Our target is a CC/Se motif family (seleno)protein from Solibacillus. The site we are looking at combines a strand, whose backbone is open to hydrogen bonding, with a neighboring helical patch.

Here is the target: MHIELDANTKQWIQSKGKPVSVKMIQVTACCAPPVQECMTHFGKPRDLHNYAEFKIDNSAIFVEKYLLRHEKMILKLTGIGIFKTITARFS

And here is the starting binder, a nanobody: QVQLVEYGGGSVQAGGYLRLSCVASGSVSDIARQGWYRQAPGKERELVASIFFDGFIRYADSVKGRFTISRDNAKNTVYLQMNSLKPEDTAVYYCAAQLLKNANKEYWGQGTQVTVSS

Predicted structure:
Amino acid sequence: MHIELDANTKQWIQSKGKPVSVKMIQVTACCAPPVQECMTHFGKPRDLHNYAEFKIDNSAIFVEKYLLRHEKMILKLTGIGIFKTITARFS
Amino acid sequence: QVQLVEYGGGSVQAGGYLRLSCVASGSVSDIARQGWYRQAPGKERELVASIFFDGFIRYADSVKGRFTISRDNAKNTVYLQMNSLKPEDTAVYYCAAQLLKNANKEYWGQGTQVTVSS
Repeated sequence: MHIELDANTKQWIQSKGKPVSVKMIQVTACCAPPVQECMTHFGKPRDLHNYAEFKIDNSAIFVEKYLLRHEKMILKLTGIGIFKTITARFS
Repeated sequence: QVQLVEYGGGSVQAGGYLRLSCVASGSVSDIARQGWYRQAPGKERELVASIFFDGFIRYADSVKGRFTISRDNAKNTVYLQMNSLKPEDTAVYYCAAQLLKNANKEYWGQGTQVTVSS
């Protein structure tokens, strides 16, 4: 797996001074098909054995190990101000 | 923290077969993925086959149905059985591994030459 992120996203991650964790979650609602989404958050995962650690400059990015089947992960900063967040997409 | 050594390269005629071996040593319990890559003269290095920690396997379209990747965990060895070889398969074949720790670091063997003559 290759991780892609632009300079803006990289700088944002560095400014937080914490690692980023990415995992797959399943989102379900009553009477709807389940949807798989990627959740990102700042912080080291508790179950390190289930994560791969990527080192990007001075930052660590932990990716749930089953996601390594994807060839590429794209991290992108989205939102404004205090509502900025990191989104992950896979190809 | 992982060393990879390839064995089994050589020269064969078109339609022939070869079996490559990749022996891993070091931090082998940390391996998330192992695979075979190849590079022909004047071309980019390309994936041939890979096997994941959970047994998931991927093949390049150009080798599907002709090549088989397998793993012997007791020997820390990954194999590539190459059947119905074509001159287009001529390349240096590399074993590679990705670990869970420092997953953006790539571990490579020295490469082994495979030559298929018509």

All the structures and binding effects that follow come from computer prediction, with no laboratory measurement behind them. Residues are numbered sequentially along each chain, not by an antibody scheme.

At the outset, the binder's CDR2 lies against target K65, Y66, L68 and R69, while CDR3 follows the target strand from A52 to K55. Each mutant is built on, and compared with, the best design so far, which we call the parent.

We begin with N104Y. Binder N104, in CDR3, rests against target F54 and K55 and hydrogen-bonds to the K55 backbone. When tyrosine is modeled here, it appears to impair binding severely. No reliable pose emerges; perhaps the large ring cannot fit where the small amide reaches the backbone.

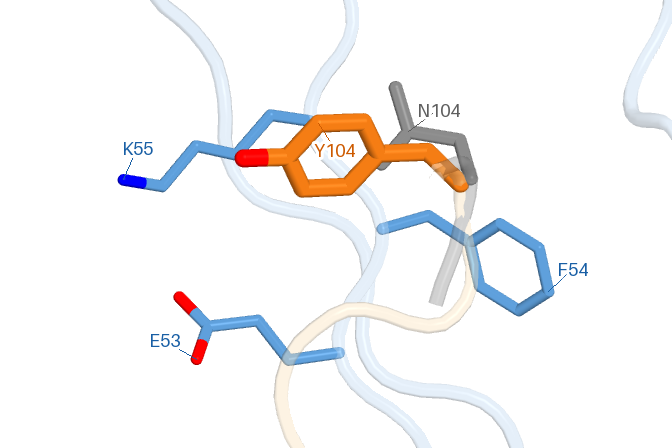
N104Y is shown with the old side chain in gray, the new in orange, and target E53, F54 and K55 in blue. Throughout, dashed lines are the polar contacts of just the one model drawn; some don't hold up in repeat predictions, and the text doesn't count them.

Next is F53Q+A103K. Binder F53, in CDR2, leans on target K65 and Y66, while A103, in CDR3, pairs backbones with target E53 and touches F54. Owing to these substitutions, the predicted complex weakens greatly. The binder cannot be placed with confidence, and we cannot separate losing the ring from adding the lysine.

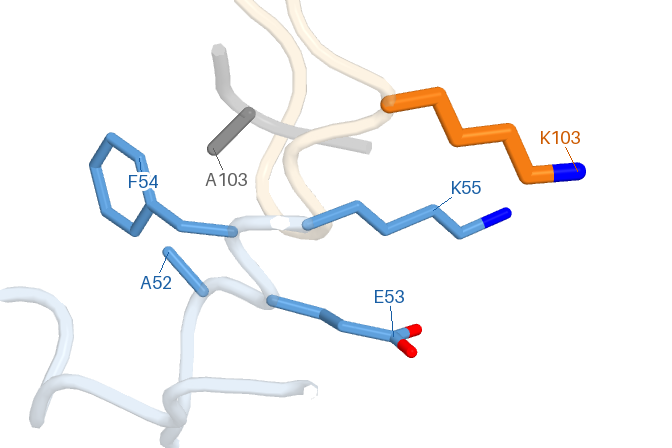
A103K is laid onto the parent's pose beside target A52, E53, F54 and K55.

Now consider Q34T+K101S. Binder Q34, in CDR1, has no consistent target contact, and K101, in CDR3, only grazes target E53. For this mutant, the interface is predicted to bind better. T34 still has no steady partner and S101 still grazes E53, so the contacts do not explain the gain. Both substitutions go forward.

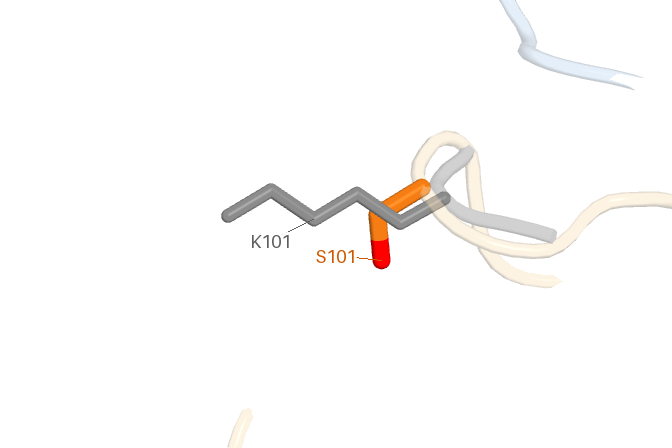
K101S is shown with no target residue near enough to draw.

D54Q+R58E takes us to CDR2, where D54 forms a salt bridge with target R69 and touches Y66, and R58 hydrogen-bonds to the R69 backbone. The mutant's computed affinity drops sharply, with no dependable pose. Either change could be responsible: glutamine lacks the charge for the bridge, and glutamate cannot donate a hydrogen bond as arginine does.

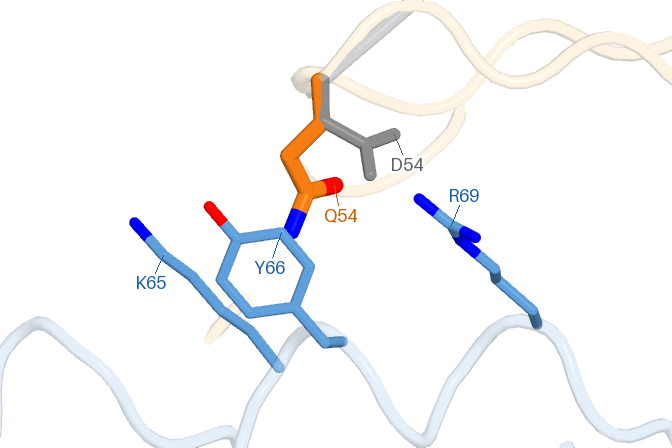
D54Q is overlaid on the parent's pose with target K65, Y66 and R69.

What about L100F? This CDR3 leucine sits against target A52 and K65 and pairs backbones with E53. In the model, phenylalanine likely disfavors complex formation. It keeps the backbone bond and the K65 contact but trades A52 for L68, suggesting that the ring fits this spot less well.

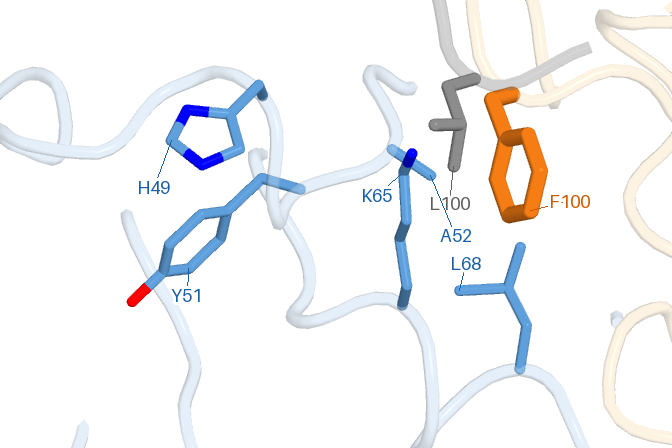
L100F is shown among target H49, Y51, A52, K65 and L68.

F56M replaces a CDR2 ring that lies against target R69. With methionine, the modeled binder appears to hold the target less tightly. M56 still touches R69, and binder R33 gains a hydrogen bond to the target L68 backbone. A flat aromatic face probably suits arginine better than a flexible chain does.

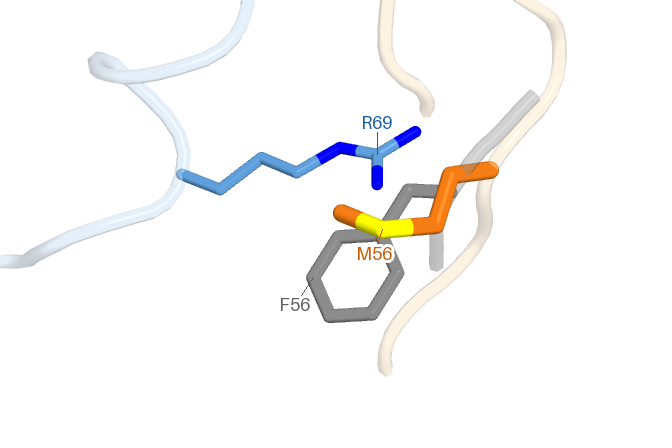
F56M is shown next to target R69.

A103Q changes only the alanine that pairs with target E53 and touches F54. Glutamine, as modeled, appears to impair binding badly. There is no trustworthy pose to inspect, but a long side chain may crowd the paired backbones.

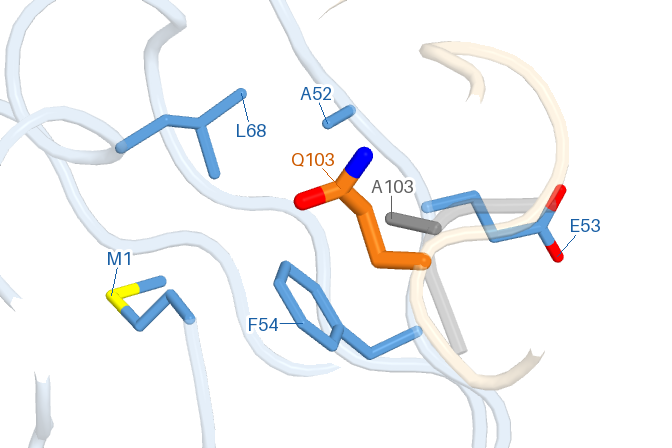
A103Q is shown with target M1, A52, E53, F54 and L68.

In Q98I+N104D, both positions belong to CDR3. Q98 brushes target M1, F54 and L68, and N104 holds on to F54 and K55. With this pair, the computed complex weakens, and the pose shifts. I98 skims M1 and L68, while D104 keeps only F54. Binder R33 picks up target L68, R69 and H70, but binder F53 leaves K65 and Y66, and D54 leaves Y66. Losing the bond to the K55 backbone may matter, though neither substitution is isolated.

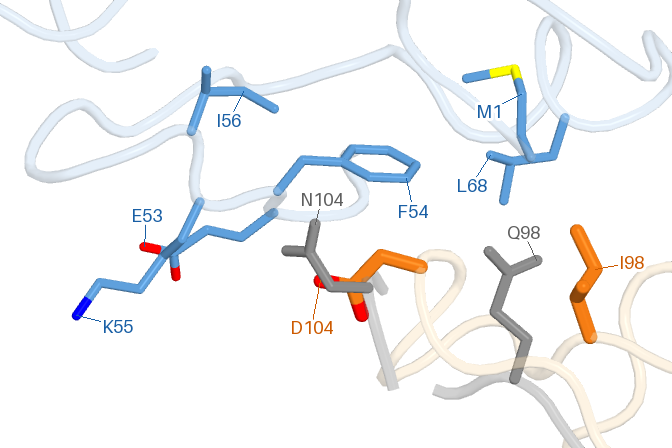
Q98I+N104D is shown with target M1, E53, F54, K55, I56 and L68.

A103D returns us to the alanine lying along target E53 and F54. This interface is predicted to bind better, and the mutant becomes the parent. D103 gives up the alanine's contacts and merely brushes target K55. Elsewhere, binder R33 gains a salt bridge to target E71, and Q98 settles against M1 and bonds to its backbone, while contacts with target Y66 and A52 are lost. Aspartate is shorter than glutamine or lysine, and its negative charge near K55 may encourage this rearrangement.

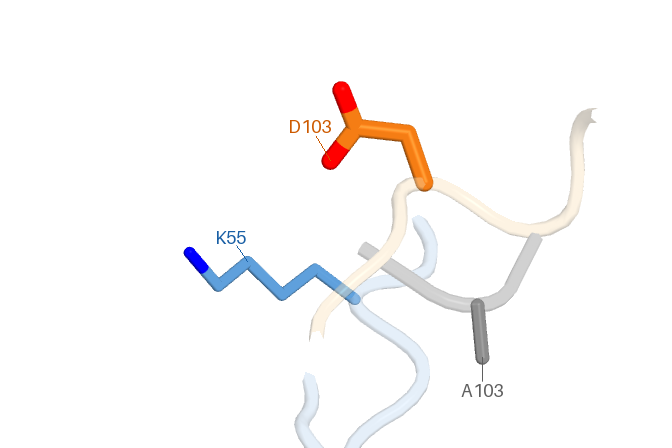
A103D is shown near target K55, with the old binder laid onto the new pose.

Next door is N102K. In the parent, N102 pairs its backbone with target E53 and K55 and rests on F54. Predicted affinity falls steeply, and no convincing pose is found. Lysine has the same backbone groups, so its length or charge presumably disturbs the pairing.

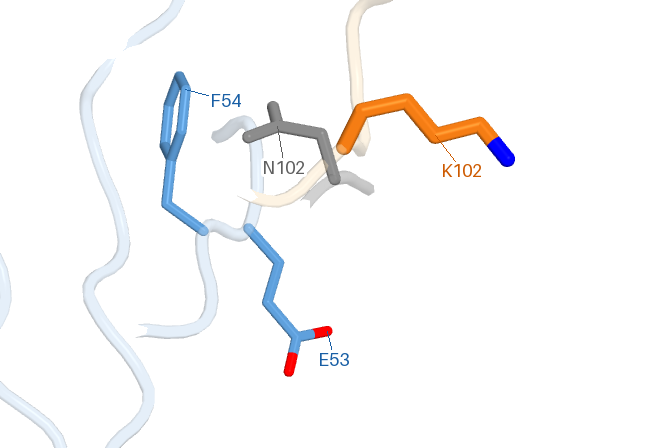
N102K is shown beside target E53 and F54.

R33F replaces the CDR1 arginine that forms the salt bridge with target E71. By the prediction, this substitution likely favors complex formation, and we carry it forward. F33 makes only glancing contact with target M1. The bridge seems dispensable, but the contacts leave the improvement unexplained.

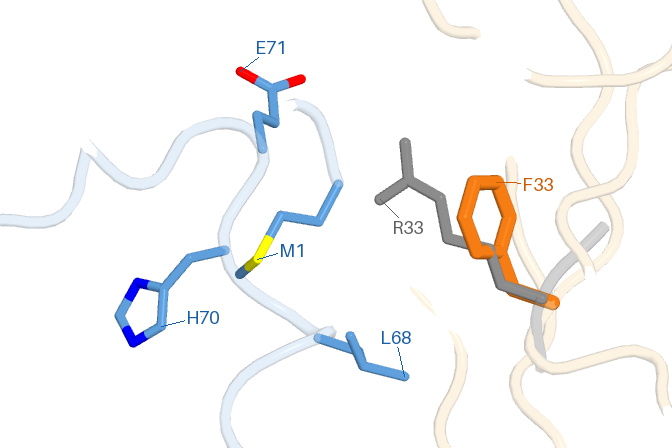
R33F is shown with target M1, L68, H70 and E71.

With L100I, we revisit the leucine that pairs with target E53 and leans on K65. The modeled binder appears to bind far less tightly, and its placement becomes uncertain. Isoleucine is the same size but branches closer to the backbone. Together with the phenylalanine result, this suggests that shape matters here beyond hydrophobicity.

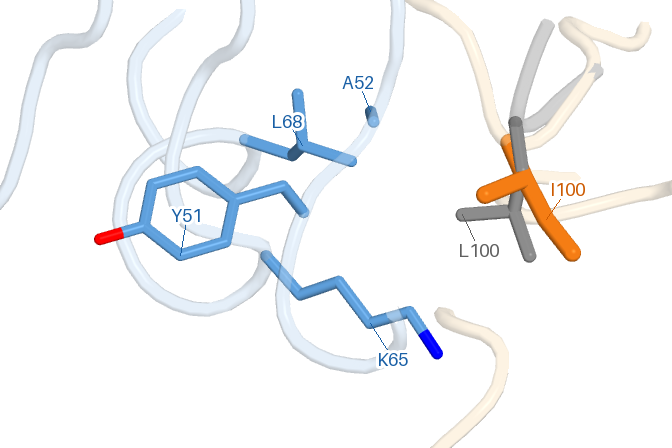
L100I is laid onto the parent's pose among target Y51, A52, K65 and L68.

Now take Q98Y. The parent's glutamine hydrogen-bonds to the target M1 backbone and lies against F54. Modeling tyrosine here appears to impair binding greatly, leaving no credible pose. The rigid ring probably cannot put its polar group where the amide sits.

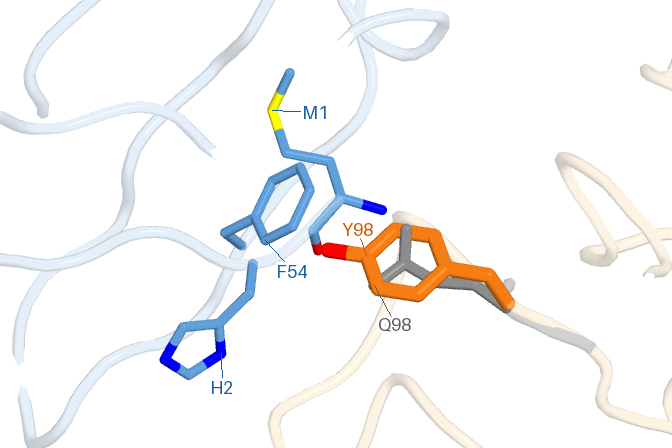
Q98Y is overlaid on the parent's pose with target M1, H2 and F54.

Q98M puts methionine at that same position against target M1 and F54. Owing to this change, the predicted complex weakens drastically, again without a settled pose. Methionine is close to glutamine in size but lacks the amide, which points to the hydrogen bond as the likely need.

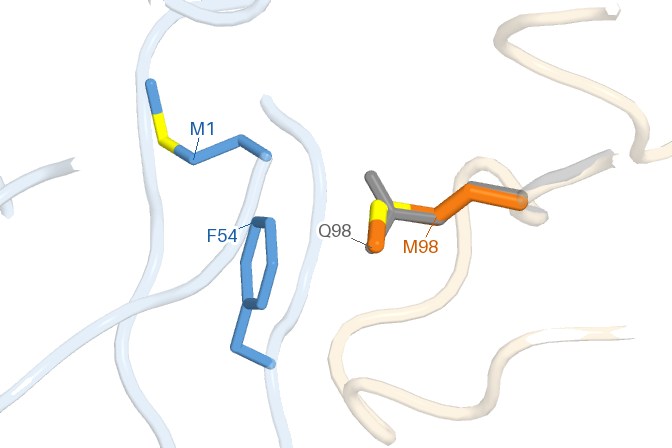
Q98M is laid onto the parent's pose beside target M1 and F54.

Here is N104D on its own. In the current parent, N104 bonds through its backbone to target H2, hydrogen-bonds to the I3 backbone, and nestles among I3, F54 and I56. The mutant's interface is computed to bind much worse, and no firm pose results. Aspartate keeps the shape, but it loses a hydrogen-bond donor and may bury a charge among hydrophobic neighbors.

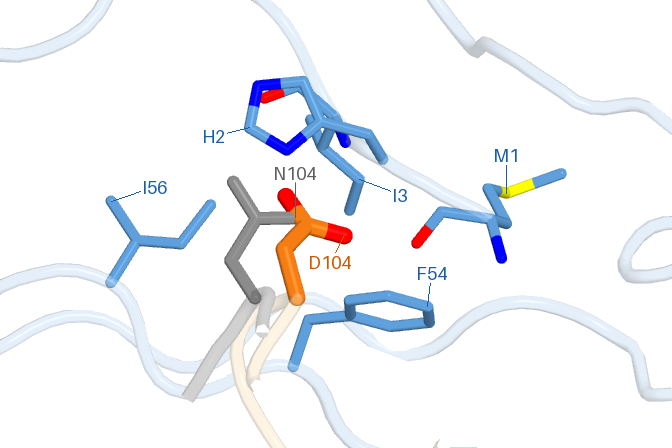
N104D is overlaid on the parent's pose with target M1, H2, I3, F54 and I56.

N102R+N104T changes both the asparagine running along target E53 to K55 and the one tucked against I3, F54 and I56. Expected affinity decreases sharply, and the binder has no well-defined position. Arginine may disturb the pairing, and threonine may fall short of the target backbone, but we cannot divide the blame.

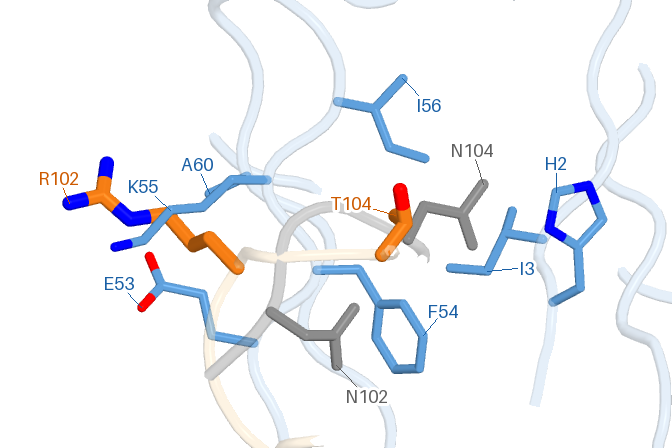
N102R+N104T is laid onto the parent's pose with target H2, I3, E53, F54, K55, I56 and A60.

The best design overall is therefore R33F+Q34T+K101S+A103D, predicted to bind far better than the start, with a confidently modeled interface.

Its sequence is: QVQLVEYGGGSVQAGGYLRLSCVASGSVSDIAFTGWYRQAPGKERELVASIFFDGFIRYADSVKGRFTISRDNAKNTVYLQMNSLKPEDTAVYYCAAQLLSNDNKEYWGQGTQVTVSS

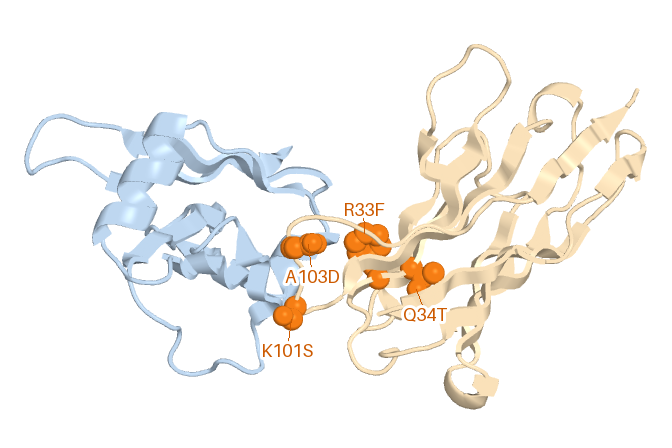
The final complex shows the target in pale blue, the binder in pale orange, and side chains that differ from the start as orange spheres.

So what does this target want? The predictions favor a CDR3 that pairs backbones with the target strand at E53 and K55, using leucine at binder position 100 and asparagine at 102. In the final model, S101 also hydrogen-bonds to those target residues. Neutral amides are favored at binder 98 and 104, where they reach the backbone of target M1 and I3 while resting on F54.

On the helical patch, the favored design keeps binder F52, F53 and F56 against target K65, L68 and R69, with D54 and R58 securing R69. Of these, only F56 is tested alone, and its ring is preferred to methionine.

The predicted gains come from around this core: phenylalanine at binder 33, aspartate at 103, and Q34T+K101S as a pair. The predictions argue against long side chains at 102 or 103, reshaping the leucine at 100, and giving up the amide at 98 or 104, even for a residue of nearly the same size.